Q: The starting design is a 94-residue minibinder against a NodB homology domain-containing protein from Chromohalobacter.

Target: MTRQARVEGEPQRPSAFMISLDFELHWGMSDIVTTPEHPYVRRLLGARRAVPAMLDLFRERHIRATWATVGYLFAEDRETLKRFSPGRRPHYANPALDNYRLTIGDDEASDPLHYARSLVDLIAQTPGQEIASHTFSHYYCHEEGQTPEDFKADLAAAMAIAEHAGHRLSSLVLPRNQVDEDYLATIREVGFRCYRGNPQRAGFSRHQRDATFRRALRLLDSYVDLTGHHGTKWRDLKGDPLDIPASMFLRPRRGIPQLDALRLRRIKKAMRRAAKRGEIFHLWWHPHNFGDATDAHLRDLSSIIGYFQSLSIEYDMRSMSMGDVLMRHEQVTTAPSTT

Starting binder: GSSDDDPDIDDAKGEQAGPAAFTRELIIGIPRHYKMKAAANGNDPDYLHIVDLLEKALDPKITEAEQKGYLAEILAEHPDLPDSIKALLETMIQ

This is the structural model for those sequences.
């Protein structure tokens, strides 16, 4: 009998295709997109069309995803936003980062860049979609002038406004991937059970002096495999809150067909390797990344999902949200022992 | 850290460039990558040769035909290149 190759006591879990989305609208770009005339405004508004279209595709194709949503976007109107805004707020050394200073409209109808309650409701009504947090204010953990107490207040507000909207949150994604190990205890204390960590990649240094060099390598890595495939083994998931690392960013099209295709081939190759190895492949992006050339981006996503479906048939790869991975991890690690 | 470490922010701060300029920006990282590989592998002469040809191909003073010639030489002389790097260089030659 060759079926006993498995180590007893280590349950097999299928490979997983994960999607997480950082849903921000203007709140994630307010320091860069400072005027209504900024060319990026069109992509931010385009997110409002891209969200329903992605949800239709996910529903049709049975894809589960996590939507890490900025807490501001749960508000129906400015009065709700004021009610849930914490009294304790960060005083960033760079005031451009302070989202509380923005002048905003009264509600979603008058200000579609800063409100999205209708879209949050649509996500929540779509089967398989997890509502998660992207902090309340798009909080910047690594920036000068914020404190652990400011962070705790922000996360508490994120939980409270989501609960007001009918959602109990378990998953967190930190804005701009600014993960701070000193803040993990606070994340757990507020009630989040998992978060999206950064991949541990050889050859990339966050503190490398040559920022231009680091940007060039990050850009190249979207098209060419410099660092290897980035699946995560189930046994390597650790921490409380659970670290569910990202694998790859789905970079938007540049309108150069050969390069646009090359980036998709890179993603598919990484996904296949994870499927063969029983690993988790965690793809992430932003709804506004689909806010320009939306139909072309949806075709890209449909192509990625089609490839996932072939891997599901061949290797039993499963579609999972962050919450699905957390639940499956907890079931194994907390299962009663049998004697 | 810096917002420069976020790939979405990288894209937002970058200017929209024509296809040739973007592709050139994209491949600037390859010679640095192969310099690192050479150093990690006892200054492997094949990696250093790839670096030399790429630096010549990226010289702003050469013609497009000269650039394509250097890229074609890399493809001809280094068949063990990863398929993704070959595809990128072939895109530049087209």

How does the binder sit?

A: Its first helix sets P7 against target F249 and W284, while D8 hydrogen-bonds to target H288 and N289. Nearby binder aspartates pair with target arginines. Helix 2 lays F22, L26 and I30 across a hydrophobic patch around target L219, L220 and Y223, and helix 5 rests on target V224 and L259. All the structures and binding outcomes here are computational estimates, and none has been measured.

Q: What does P19L do in helix 2, where the proline rests on target I256?

A: Predicted affinity falls relative to the start. The candidate has no reliable pose, so its contacts cannot explain why. Proline's rigid ring may help shape this end of the helix.

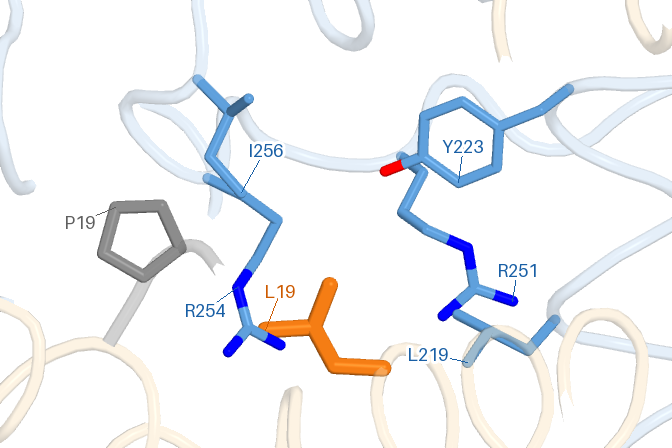
P19L is overlaid on the earlier pose near target R254 and I256, with the old side chain gray, the new one orange and target residues blue. Dashes in these pictures mark polar contacts in a single prediction; a bond that most other predictions lack is treated as absent in the text.

Q: What about L26E with G29L, also in helix 2?

A: L26 lies against target L219, L220, Y223 and L259, while G29 grazes target A216, L217 and L220. The pair is predicted to weaken binding, and its placement is uncertain. Burying a charge among hydrophobic side chains could be costly, as could crowding a leucine into glycine's space, but the two effects cannot be separated.

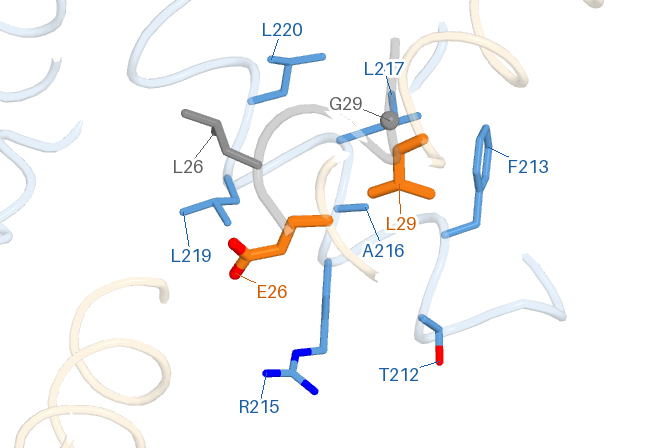
L26E and G29L are overlaid on the earlier pose beside target A216, L217, L219 and L220.

Q: In helix 5, L88 only brushes target L220 and L259. How does L88Y fare?

A: It scores below the start, with no dependable pose to inspect. Tyrosine's larger ring and polar hydroxyl may fit poorly between these leucines.

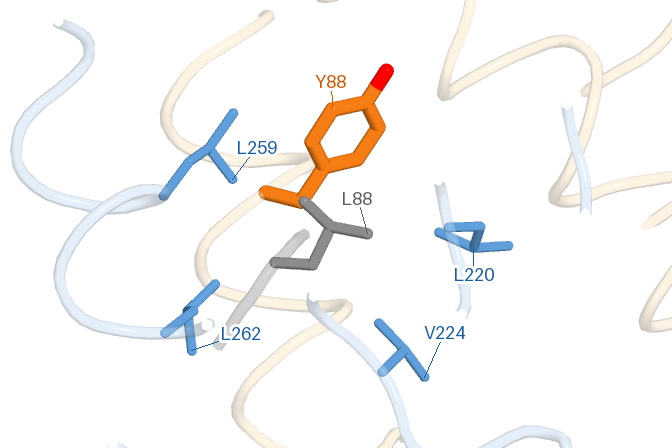
L88Y is shown with target L220, V224, L259 and L262.

Q: And L26F, at the leucine that meets target L219, L220, Y223 and L259?

A: This candidate is predicted to bind more weakly, so the start remains the current lead. The new contacts are uncertain. Since phenylalanine is also hydrophobic, size and shape probably matter here as well.

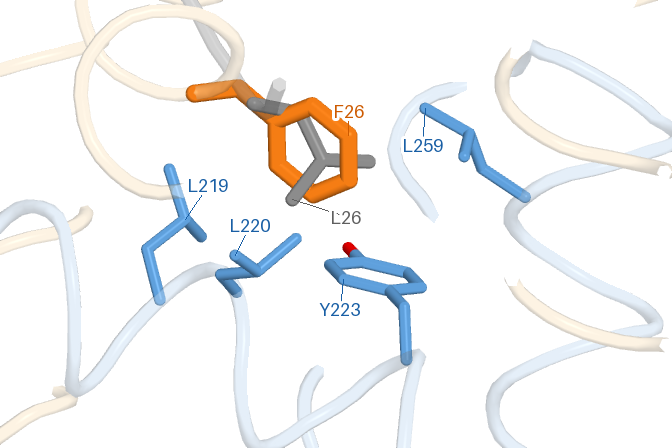
L26F is shown among target L219, L220, Y223 and L259.

Q: R32 in helix 2 forms a salt bridge with target D210 and leans on target F213. What happens with R32A?

A: Predicted affinity rises, and this becomes the current lead. The alanine touches target L217. Binder E25 gains a salt bridge to target R215 and contact with target A216, and binder I28 reaches target F213, though binder P19 leaves target I256. A small side chain may let the helix settle in a way that outweighs the lost charge pair.

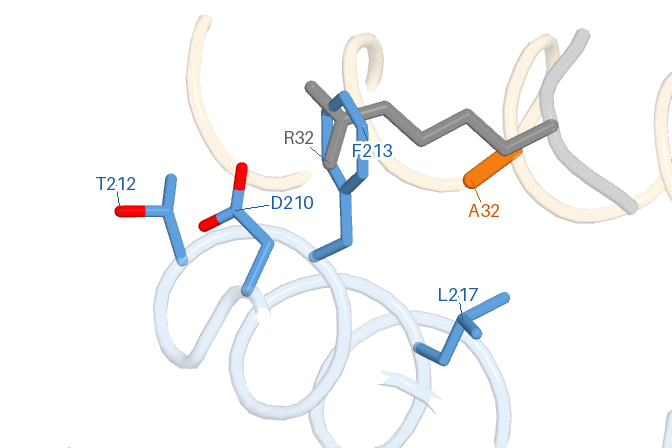
R32A appears beside target D210, F213 and L217.

Q: What does S84D do on that background? The serine in helix 5 sits against target V224.

A: It is predicted to strengthen binding and is carried forward. The aspartate keeps that contact and hydrogen-bonds to the backbone of target D225, which plausibly anchors the helix. Binder L88 shifts from target L259 to V224, binder F22 picks up target L259, and binder T91 loses a hydrogen bond to target Q258.

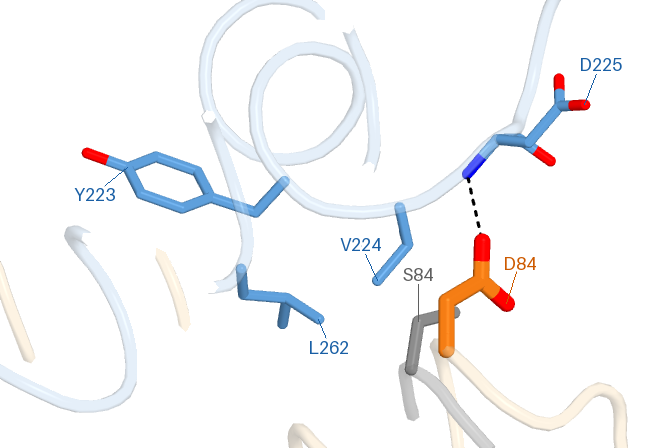
S84D is shown next to target V224 and D225.

Q: How about D10L in helix 1?

A: D10 has a salt bridge to target R218, plus packing and a backbone hydrogen bond with target R215. Predicted affinity is about unchanged, so the current lead stays. Leucine keeps only the packing, while hydrogen bonds appear from binder S3 to target R176 and from the binder G14 backbone to target R254. These may offset the losses, which include the backbone bond between binder D4 and target R218.

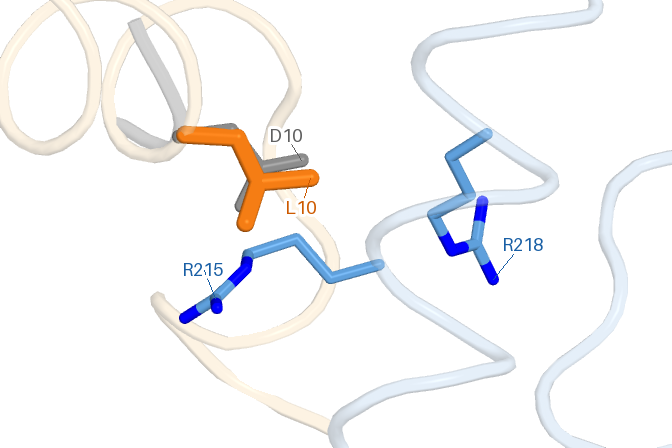
D10L is shown with target R215 and R218.

Q: What if D8E in helix 1 comes with L26K in helix 2?

A: D8 touches target H286 and hydrogen-bonds to target H288 and N289, close to the like charge of target E24. L26 now contacts target L219, L220 and L259. Predicted affinity falls sharply, and no trustworthy pose emerges. A lysine in the hydrophobic patch is a reasonable suspect, though this pair alone cannot assign blame.

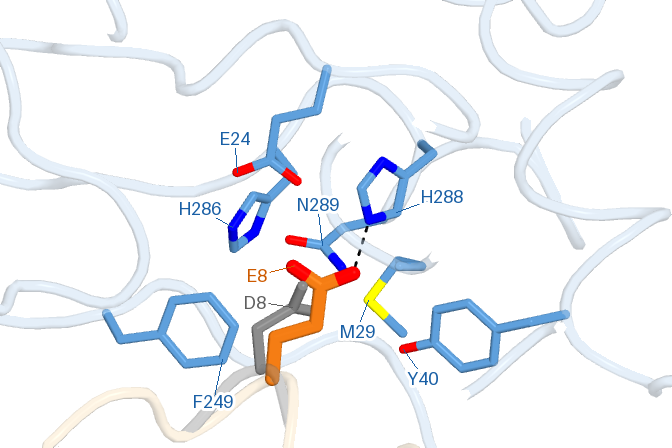
D8E is shown near target E24, H286, H288 and N289.

Q: And D4A together with H33Y?

A: D4, in the opening loop, makes a salt bridge to target R214 and a backbone hydrogen bond to target R218. H33, in helix 2, rests on target L226. The candidate scores about level with the current lead and is not kept. Alanine retains the backbone bond but loses the salt bridge, while tyrosine adds target F204. The changes may cancel, or each may matter little.

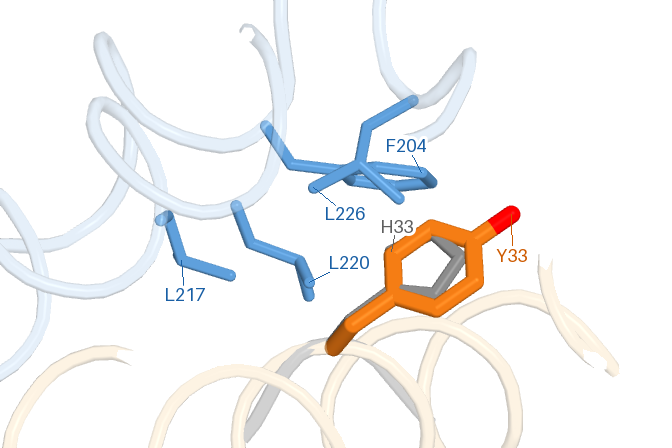
H33Y appears beside target F204 and L226.

Q: What comes of pairing D10L with G14L in helix 1? D10 engages target R215 and R218, and G14 skims target R215 and R254.

A: The pair is predicted to bind more tightly, and both mutations join the current lead. L10 lies against target R215, L14 lightly touches target L219 and R254, and binder D4 loses its backbone bond to target R218. Because D10L alone is neutral, G14L appears to make the difference, by itself or with L10. The sparse contacts explain little, but leucine favors a helix more than glycine does and may steady this one.

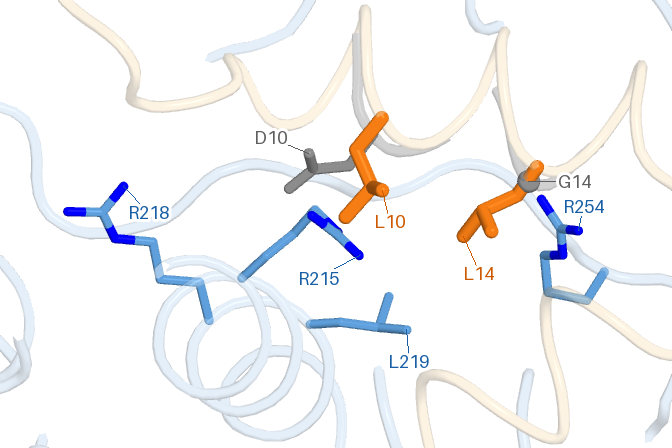
D10L and G14L are shown with target R215, R218, L219 and R254.

Q: E25 in helix 2 now packs against target A216 and L219. What does E25M change?

A: Predicted affinity holds about steady, and the glutamate stays. Methionine keeps both contacts and adds target T212, while binder D5 gains a salt bridge to target R215. Either long side chain seems able to supply the packing.

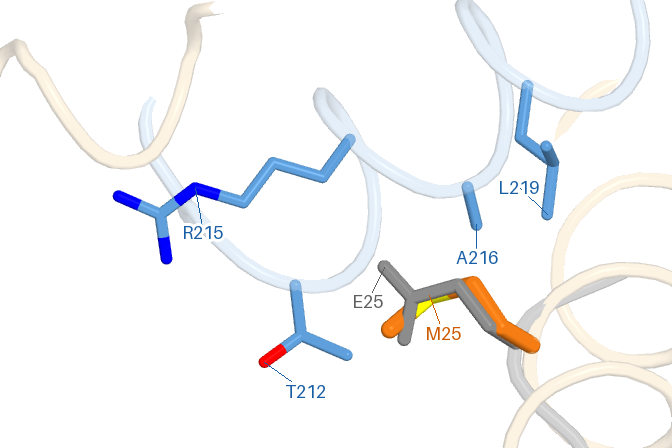
E25M is shown beside target T212, A216 and L219.

Q: P31 in helix 2 has no consistent contact with the target. How does P31L do?

A: It scores far above the current lead and replaces it. The leucine only grazes target F213. Elsewhere, binder M36 moves from target F204 to H207 and binder L88 gains target L262, while binder D8 and L26 lose packing against target H288 and L220, respectively. Direct contact hardly accounts for so large a gain. More likely, removing a proline, which interrupts backbone hydrogen bonding, lets helix 2 form more regularly.

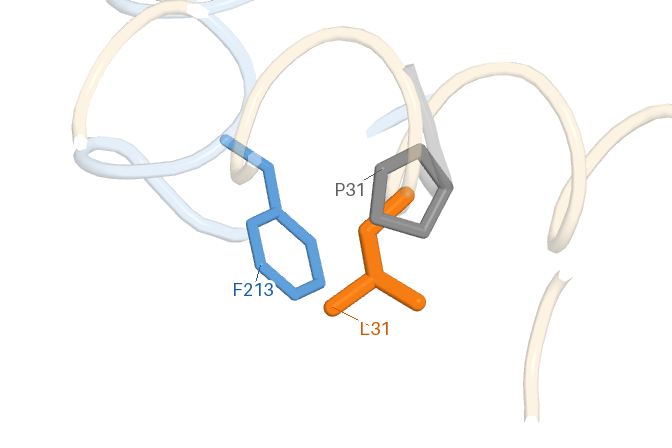
P31L is shown near target F213.

Q: What about D8E alone, where the aspartate still touches target H286 and bonds to target H288 and N289?

A: Predicted binding is essentially the same, so D8 stays. Glutamate adds hydrogen bonds to target Y40 and H286 and packing against target M29 and H288, but remains near target E24. Its greater flexibility may offset the extra contacts. This points to L26K as the cause of the earlier sharp drop, although the background has since changed.

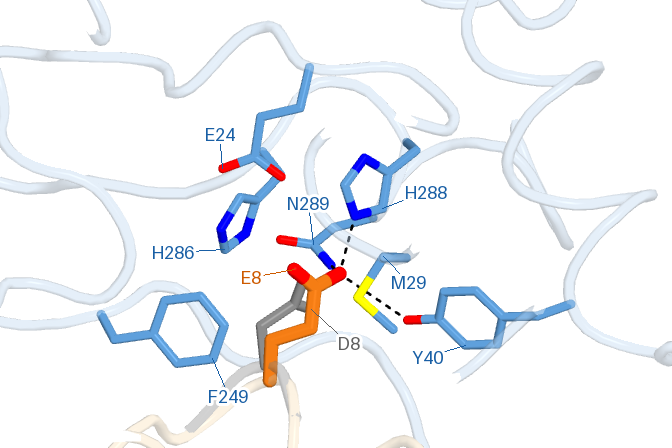
D8E is shown among target E24, M29, Y40, H286, H288 and N289.

Q: In helix 2, H33 touches target L226 and K35 touches target F213. What follows from H33F with K35V?

A: Together they are predicted to weaken binding, and neither is kept. Phenylalanine still meets target L226, but valine makes no lasting contact. Among other shifts, binder T91 leaves target L259. Losing the contact with target F213, along with valine's poor helix preference, could explain the decline, though neither mutation is isolated.

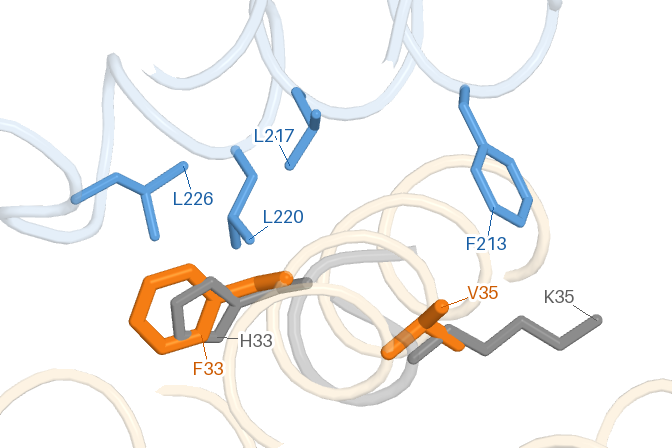
H33F and K35V appear with target F213 and L226.

Q: F22 in helix 2 nestles among target L219, Y223, R254 and L259. What does F22Y do?

A: It roughly ties the current lead, which stands. Tyrosine gives up target L259, keeps the other three and hydrogen-bonds to target Y223. That bond and a few new contacts elsewhere bring no clear benefit, suggesting that the shared aromatic ring does most of the work.

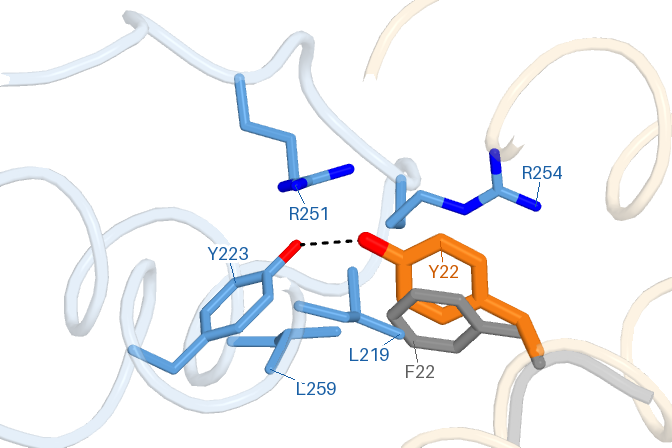
F22Y is shown among target L219, Y223, R254 and L259.

Q: And I30F with L88V? I30 in helix 2 meets target L220, and L88 in helix 5 meets target V224 and L262.

A: There is no clear change in predicted affinity, so neither is adopted. Phenylalanine stays on target L220, while valine keeps target V224 and trades target L262 for L259. Both sites seem to allow some hydrophobic variation, unless opposing effects cancel.

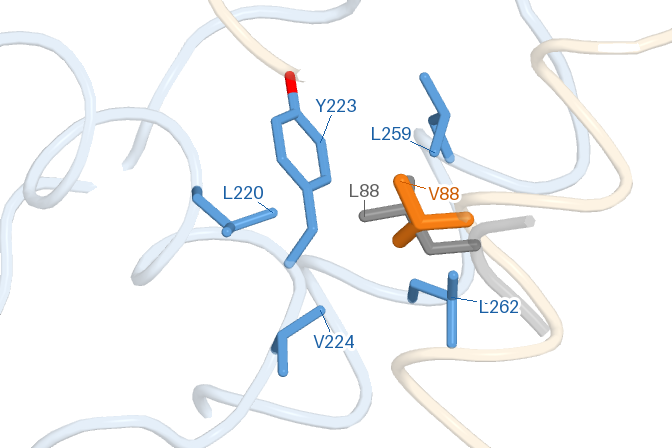
L88V is shown with target V224, L259 and L262.

Q: Which design ranks highest overall?

A: The one carrying D10L, G14L, P31L, R32A and S84D. It is predicted to bind far more tightly than the start, and its interface is modelled with confidence.

Final binder: GSSDDDPDILDAKLEQAGPAAFTRELIIGILAHYKMKAAANGNDPDYLHIVDLLEKALDPKITEAEQKGYLAEILAEHPDLPDDIKALLETMIQ

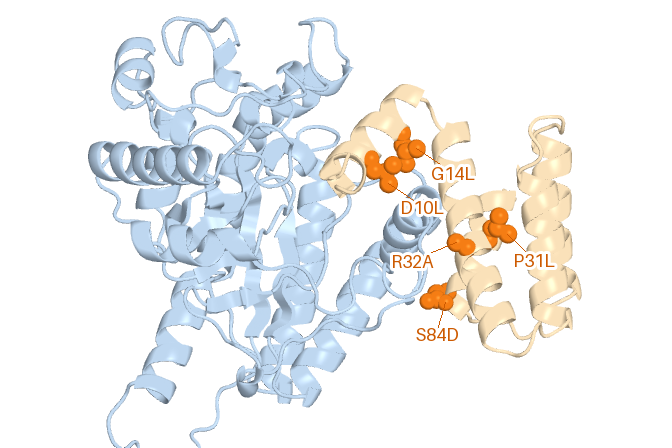
The whole final complex shows the target in pale blue and the binder in pale orange, with side chains that differ from the start as orange spheres.

Q: What does this target want from a binder?

A: The predictions favor a polar anchor beside a hydrophobic helical face. In helix 1, binder P7 fits against target F249 and W284, and either acidic residue at position 8 bonds to target H288 and N289. Binder D5, D11 and E15 pair with target R218, R251 and R43, respectively, whereas position 10 needs no charge.

Along helix 2, they favor an aromatic ring at 22, leucine at 26 and a hydrophobic residue at 30, covering target L219, L220 and Y223. A small alanine at 32 suits target F213 and L217, with binder K35 retained nearby. In helix 5, aspartate at 84 reaches the backbone of target D225, and an aliphatic residue at 88 suits target V224. Leucines at binder positions 14 and 31 are favored despite scant contact, probably because they support their helices.

The predictions argue against phenylalanine at binder position 26, tyrosine at 88 and leucine in place of P19, so removing a proline does not always help. Charge at 26 also looks unfavorable, as do G29L and the H33F and K35V combination, though that evidence comes only from paired mutations.